Side-chain substitutions in a nanobody designed against polyphosphate glucokinase

The target was polyphosphate glucokinase from Actinomycetota.

Target sequence: MLNDADAAGVAEVAFGAARGVKGTVIVLTLGTGIGSAVFTDGHLLTNTELGHLELDGHEAEKRASTKAKDDHELSWSHWARRVQKYLHHLEMLFSPELFVLGGGVSRKAEKFLPLIEGVRAEIVPAQLQNNAGIVGAGMAAAAAADDAG

Starting nanobody, numbered sequentially: QVQLQESGGGLVQAGGSLRLSCAASGRTSSIYLTGWYRQAPGKEREFVATITRYGYPLYADSVKGRFTISRDNAKNTVYLQMNSLKPEDTAVYYCAANLERIGPSEYRSPESYNYWGQGTQVTVSS

Structure prediction before any mutation:
Amino acid sequence: MLNDADAAGVAEVAFGAARGVKGTVIVLTLGTGIGSAVFTDGHLLTNTELGHLELDGHEAEKRASTKAKDDHELSWSHWARRVQKYLHHLEMLFSPELFVLGGGVSRKAEKFLPLIEGVRAEIVPAQLQNNAGIVGAGMAAAAAADDAG
Amino acid sequence: QVQLQESGGGLVQAGGSLRLSCAASGRTSSIYLTGWYRQAPGKEREFVATITRYGYPLYADSVKGRFTISRDNAKNTVYLQMNSLKPEDTAVYYCAANLERIGPSEYRSPESYNYWGQGTQVTVSS
Repeated sequence: MLNDADAAGVAEVAFGAARGVKGTVIVLTLGTGIGSAVFTDGHLLTNTELGHLELDGHEAEKRASTKAKDDHELSWSHWARRVQKYLHHLEMLFSPELFVLGGGVSRKAEKFLPLIEGVRAEIVPAQLQNNAGIVGAGMAAAAAADDAG
Repeated sequence: QVQLQESGGGLVQAGGSLRLSCAASGRTSSIYLTGWYRQAPGKEREFVATITRYGYPLYADSVKGRFTISRDNAKNTVYLQMNSLKPEDTAVYYCAANLERIGPSEYRSPESYNYWGQGTQVTVSS
């Protein structure tokens, strides 16, 4: 069984925004916290927890999650500044080809993506959105059943 | 060293449709952004739509819901499907491309695009 973030990432790689992308893909699920799934050439590095990465003495998910935006009543501009800092840090470490941003907020990508500066990796919203975790978990279960057979 | 060739322009009645094509040649594997701009007589060039390498589209507010940008990687071609055309859409439409990674805040800026086509005329009659 994959955790929710890994399952969402698997779905995006198989059917969604990361389909066919070579190199490193980081799928981030923005919600109560920040879930992460990291892929190299379509292969998942399971169980990453990049939301716990510390920036300026704080876990990134405490500053850049959707919950953080809502709890602190951040404007789109202020929240985008926090997101860009987090993404910039991740791209310095992983040099990803693509960031995929999931979670409910990704439906409003046009409100915040144009505000993100200083991040060179391509950033796209998740195509499967709220259903990606369910689709990815089903795929992982099917693959495990095939291997067991 | 990318060359862009637009096609598909022409005369159409209001309410009609056209599909513009932008065929790229040269170092096409290095293209990061491909977009469309338009310029009517006496007006400044304005952003219409752009699409990223991995298929994320962006549109100007004036064309959302009527225009769709898409790409065919096998043909190195980007399309602009224009539906429900209005006389206000009359302009020369230019294809533009960028080969450098840039952030989303720069996608709409014409200064972000290094390569431009010669343009194709679209005329929408009343």

All structures and binding effects described here were computed, and none has been tested by experiment.

The first trial changed the nanobody's tyrosine 56, in CDR2, to asparagine, and predicted binding was greatly reduced. The tyrosine had rested against Leu113, Val124 and Pro125 of the target, whereas the variant could not be placed with confidence. A short, polar amide was probably a poor cover for this hydrophobic patch. The starting design remained the incumbent, the best design so far and the basis for the next substitution.

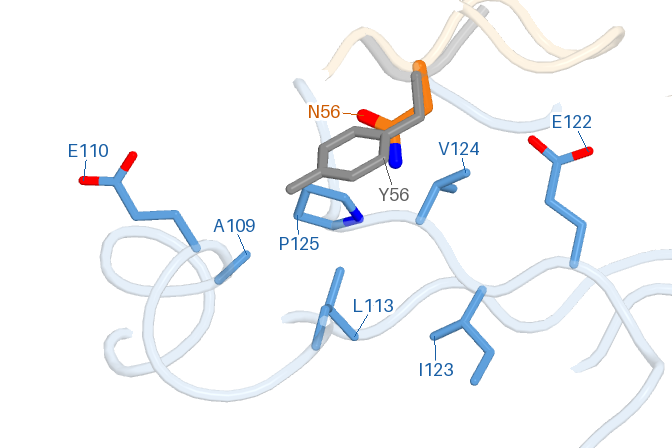
Tyrosine 56 (gray) to asparagine (orange), overlaid on the earlier pose, with target residues including Leu113, Val124 and Pro125 in blue. Here and below, any dashes link polar atoms that lie close in one sampled model; some don't hold up in repeat predictions, and the text doesn't count them.

Trial 2 converted arginine 53 of CDR2 to glutamine, giving a much poorer predicted binder. Arg53 had formed a salt bridge with the target's Glu97, and no reliable binding arrangement emerged without it. Glutamine can donate hydrogen bonds but is neutral and shorter, which suggested that charge or reach mattered here.

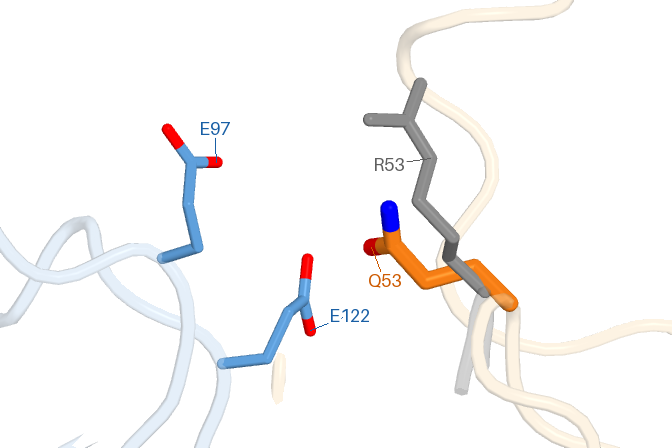
Arginine 53 to glutamine, with target Glu97 and Glu122.

In trial 3, proline 104 of CDR3 was changed to tyrosine, and predicted binding was weaker. The compact proline ring had lain against target residues Leu113 and Ile123. The variant's position was uncertain, but the much larger phenolic side chain may have been hard to accommodate there.

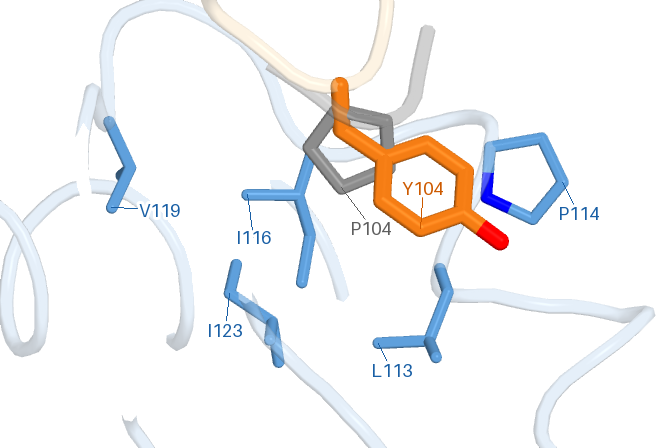
Proline 104 to tyrosine, with target Leu113, Ile116 and Ile123.

The substitution of trial 4, tyrosine 54 to lysine in CDR2, was predicted to be severely damaging. Tyr54 had packed against the target's Val21, Glu97, Leu98 and Glu122, hydrogen bonding to Glu97 and, through its own backbone, to Glu122. Although lysine might seem suited to these acidic neighbors, it gave no convincing complex. A flexible, charged chain presumably could not replace the broad surface of the ring.

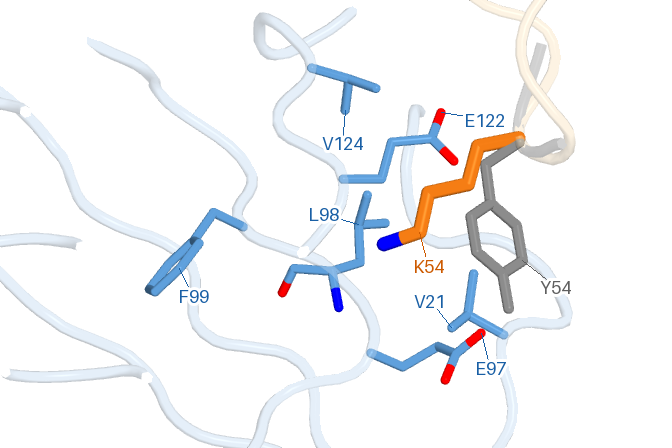
Tyrosine 54 to lysine, overlaid on the earlier pose, with target Val21, Glu97, Leu98 and Glu122.

Trial 5 changed threonine 52 of CDR2 to glutamate and sharply reduced predicted binding. The threonine had sat against the target's Glu122 and hydrogen bonded to it, while the variant lacked a dependable pose. Bringing one carboxylate up to another probably turned a favorable contact into a repulsive one.

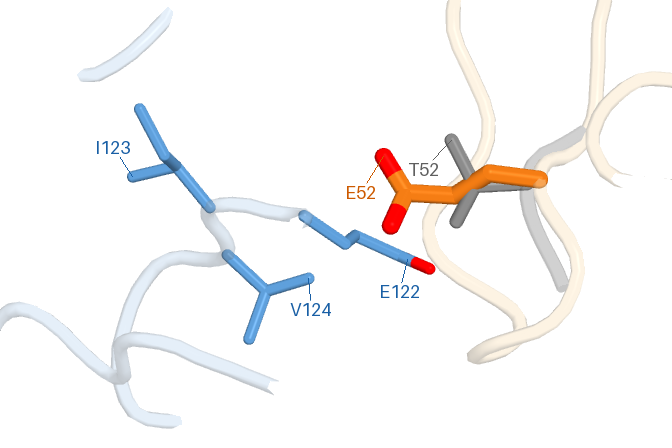
Threonine 52 to glutamate, overlaid on the earlier pose, with target Glu122, Ile123 and Val124.

In trial 6, tyrosine 32 of CDR1 was changed to arginine, and predicted binding was greatly improved. Tyr32 had leaned on the target's Glu122 and hydrogen bonded to its backbone. Arginine instead formed a salt bridge with Glu97, already the partner of the nanobody's Arg53 and Arg101. Further charge pairing at this acidic site apparently outweighed the contacts given up, and the Arg32 variant became the incumbent.

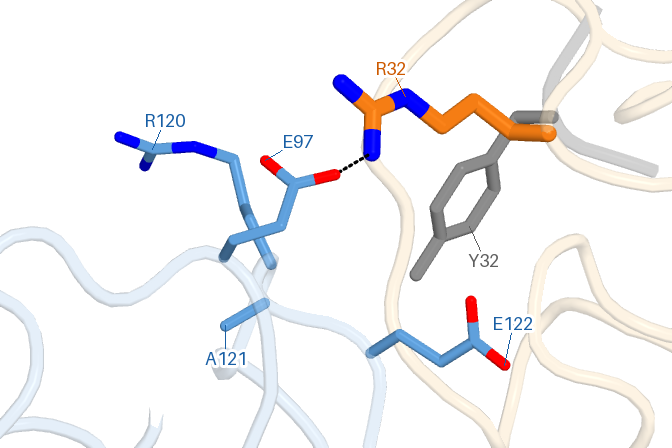
Tyrosine 32 to arginine, with target Glu97, Arg120 and Glu122.

Trial 7 changed the new incumbent's tyrosine 54 to asparagine, and predicted binding was far weaker. The model no longer placed the nanobody reliably. Asparagine can form hydrogen bonds, but it was probably too small to reach the target's Glu97 while also covering Val21 and Leu98, as the tyrosine had.

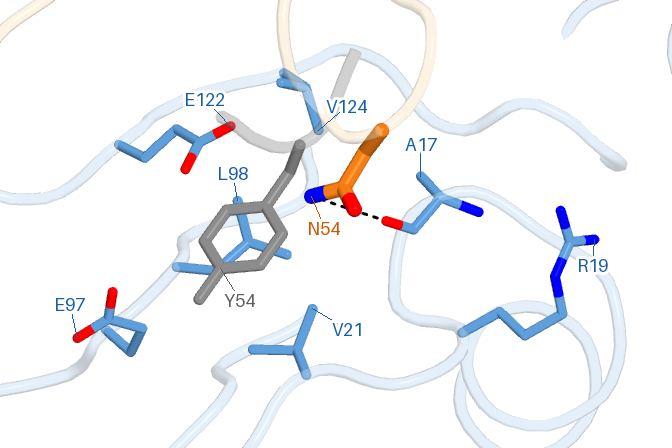
Tyrosine 54 to asparagine, with target Val21, Glu97, Leu98 and Glu122.

Changing proline 57 of CDR2 to threonine, in trial 8, was predicted to boost binding. Neither residue made a persistent contact with the target, but the backbone of the nanobody's Arg53 gained a hydrogen bond to target Glu122. Since proline restricts the main chain, its removal may have let the loop settle more favorably. Thr57 was carried forward alongside Arg32.

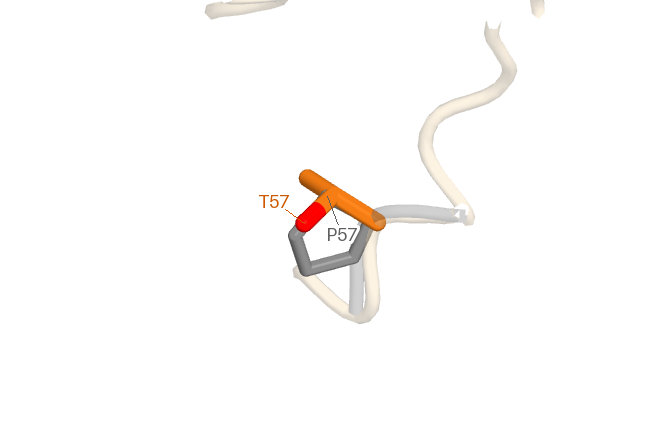
Proline 57 to threonine, with no target residue near enough to be drawn.

Trial 9 applied tyrosine 54 to lysine to this updated nanobody, and the result was a far poorer predicted binder. As in trial 4, the complex became uncertain once the ring lying against target Val21 and Leu98 was removed. Arg32 and Thr57 evidently did not compensate for it.

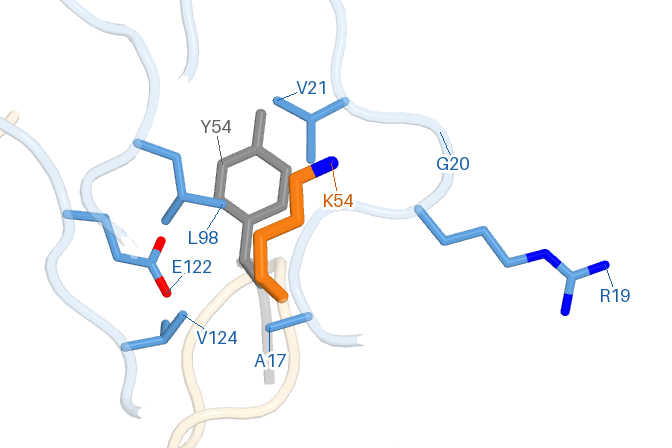
Tyrosine 54 to lysine, overlaid on the earlier pose, with target Val21, Leu98 and Glu122.

In trial 10, the nanobody's arginine 53 was changed to threonine, which greatly reduced predicted binding. Arg53 had by then provided both the salt bridge to target Glu97 and the backbone hydrogen bond to Glu122, and the variant yielded no trustworthy pose. Threonine and glutamine differ in shape but are both neutral, so their similar outcomes pointed to a need for arginine's long, positively charged side chain.

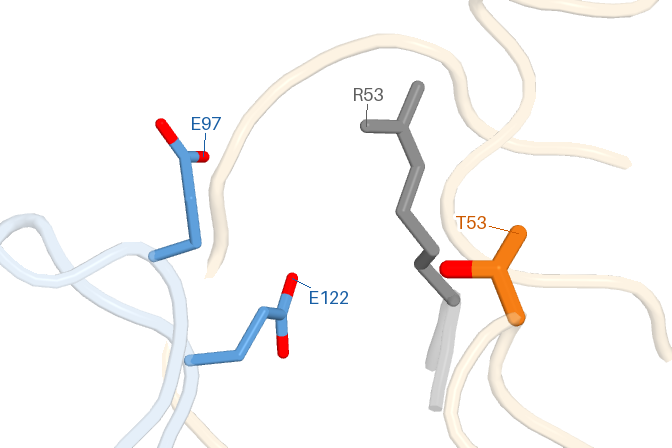
Arginine 53 to threonine, with target Glu97 and Glu122.

Trial 11, glycine 103 to leucine in CDR3, was predicted to diminish binding severely. The glycine had only grazed the target's Val119, yet the leucine variant could not be positioned with any certainty. A branched, nonpolar side chain may have fitted poorly against the polar backbone of this target loop.

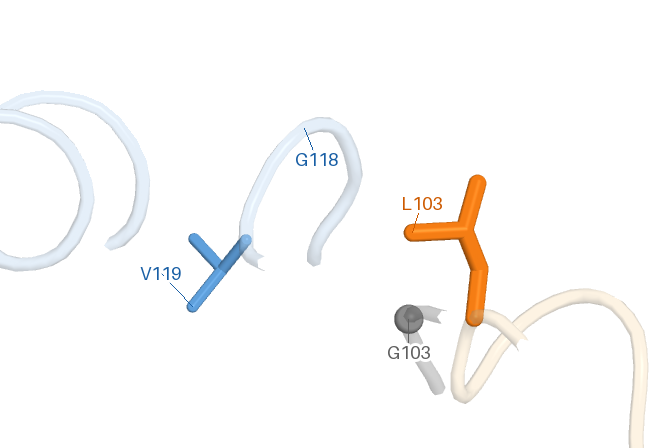
Glycine 103 to leucine, with target Gly118 and Val119.

When serine 105 of CDR3 was changed to glutamine in trial 12, predicted binding was reduced. The main-chain hydrogen bond with target Ile116 survived, but the bond from the serine hydroxyl to that residue's backbone disappeared. Glutamine lay against target Glu117 instead, and the nanobody's Pro104 lost contact with Leu113 of the target. The short hydroxyl side chain seemed better matched to the nearby backbone than the longer amide.

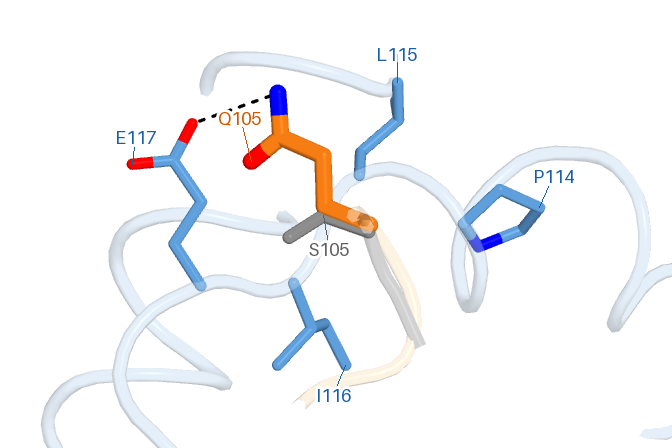
Serine 105 to glutamine, with target Ile116 and Glu117.

Trial 13 changed the nanobody's glycine 103 to serine, and predicted binding was stronger. Where glycine had scarcely met Val119, serine packed against the target's Glu117 and hydrogen bonded to the backbone of Gly118 and Val119. These bonds probably accounted for the gain. The nanobody's Pro104 again lost contact with target Leu113, so that loss alone was unlikely to explain trial 12. Ser103 joined Arg32 and Thr57 in the incumbent.

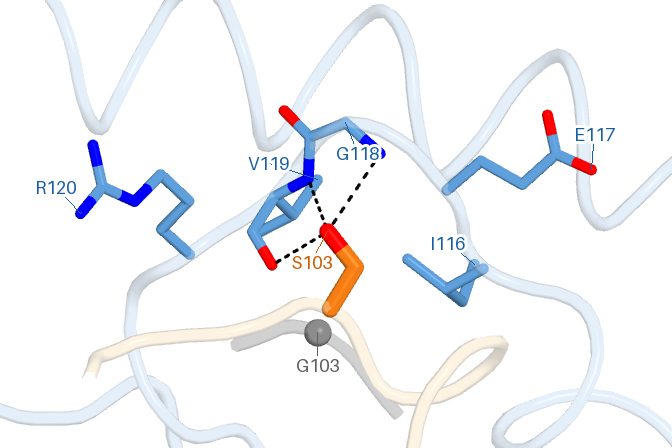
Glycine 103 to serine, with target Glu117, Gly118 and Val119.

In trial 14, tyrosine 54 to asparagine was tested in the Ser103 nanobody and was predicted to be highly damaging. No well-defined complex remained without the tyrosine's packing and hydrogen bonding around target Glu97 and Glu122. The added bonds in CDR3 apparently could not stand in for this CDR2 anchor.

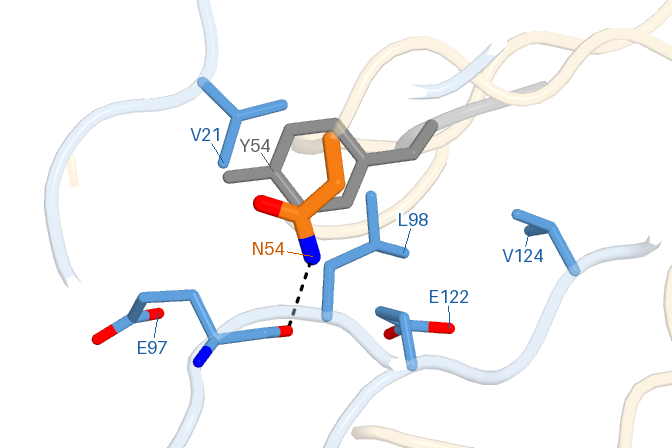
Tyrosine 54 to asparagine, with target Val21, Glu97, Leu98 and Glu122.

Trial 15 converted the nanobody's serine 103 to tryptophan and gave a poorer predicted binder. The indole rested on target Glu117 and Gly118, but the hydrogen bonds to the loop backbone were gone, and neighboring Pro104 no longer packed against the target's Ile123. The larger surface seemingly did not repay those losses.

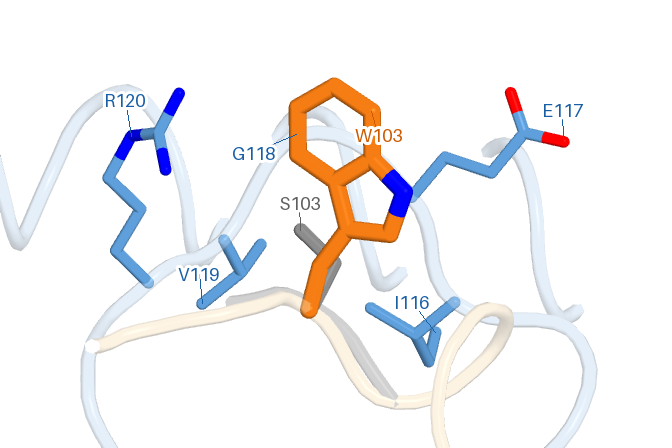
Serine 103 to tryptophan, with target Glu117, Gly118 and Val119.

In trial 16, tyrosine 107 of CDR3 was changed to tryptophan, and predicted binding was weaker. Tyrosine had brushed the target's Glu122, and tryptophan made similarly faint contact with Ile123, while the nanobody's Tyr56 gained packing against target Ala109. These contacts did not explain the decline.

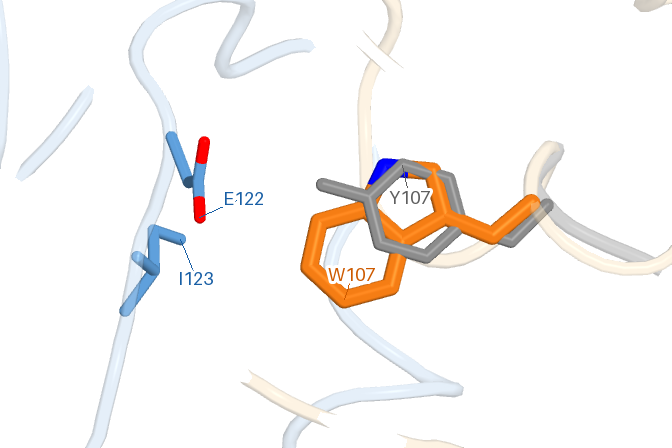
Tyrosine 107 to tryptophan, with target Glu122 and Ile123.

Trial 17 changed the nanobody's serine 103 to lysine, and predicted binding was much reduced. Lysine formed a salt bridge with target Glu117, and the nanobody's Arg101 gained a hydrogen bond to the backbone of target Pro96, but serine's packing and its bonds to Gly118 and Val119 were lost. Together with the leucine and tryptophan results, this suggested that a close polar fit to the backbone mattered more than charge pairing. Size alone was an insufficient explanation, since the bulkier tryptophan had cost less.

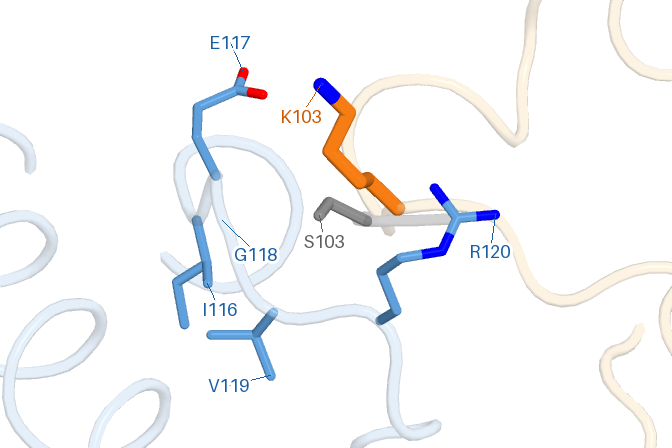
Serine 103 to lysine, with target Glu117, Gly118 and Val119.

In trial 18, the nanobody's proline 104 was changed to alanine, leaving predicted binding essentially unchanged. In the incumbent, proline packed against target Ile116 and Ile123, whereas alanine only skimmed Leu113, Pro114 and Ile116. Set beside the tyrosine of trial 3, this implied that compactness mattered more than the proline ring itself. The substitution was not carried forward.

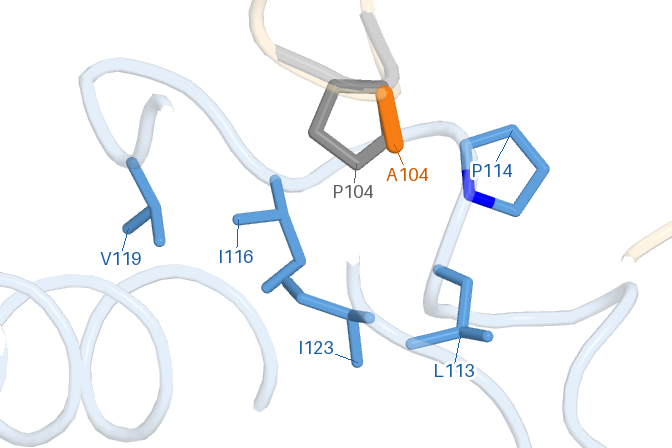
Proline 104 to alanine, with target Leu113, Pro114, Ile116 and Ile123.

The best design overall combined tyrosine 32 to arginine, proline 57 to threonine and glycine 103 to serine. It was a far better predicted binder than the starting nanobody, and its interface was modeled with confidence.

Final sequence: QVQLQESGGGLVQAGGSLRLSCAASGRTSSIRLTGWYRQAPGKEREFVATITRYGYTLYADSVKGRFTISRDNAKNTVYLQMNSLKPEDTAVYYCAANLERISPSEYRSPESYNYWGQGTQVTVSS

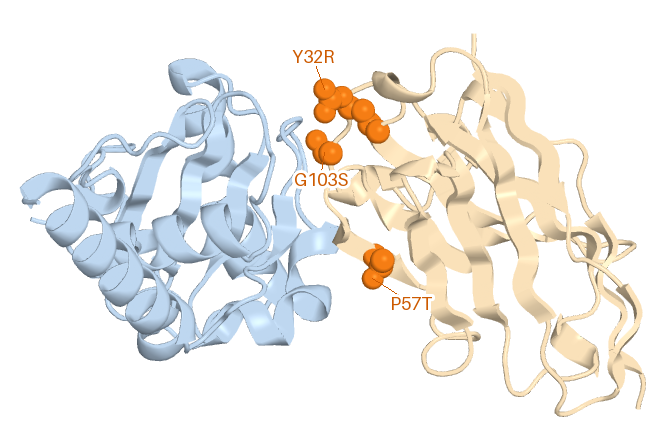
The whole final complex, with the target in pale blue, the nanobody in pale orange and the side chains of Arg32, Thr57 and Ser103 as orange spheres.

Taken together, the predictions favored a binder that surrounded the target's Glu97 with positive charge, supplied by Arg32, Arg53 and Arg101, although the last was never varied. They also favored aromatic side chains in CDR2, with Tyr54 spanning target Val21, Glu97, Leu98 and Glu122, and Tyr56 covering Leu113 and Pro125. Small hydroxyl-bearing residues suited the close polar contacts: Thr52 at target Glu122, and Ser103 and Ser105 along the target backbone from Ile116 to Val119. Binder position 104 accepted either proline or alanine, and threonine was preferred to proline at position 57, probably through an indirect effect on the loop.

The predictions argued against neutralizing the binder's Arg53, trading Tyr54 or Tyr56 for a nonaromatic polar residue, or placing an acid at position 52. They likewise disfavored long or bulky side chains at positions 103 to 105, even when these brought new packing or a salt bridge, and tryptophan at position 107.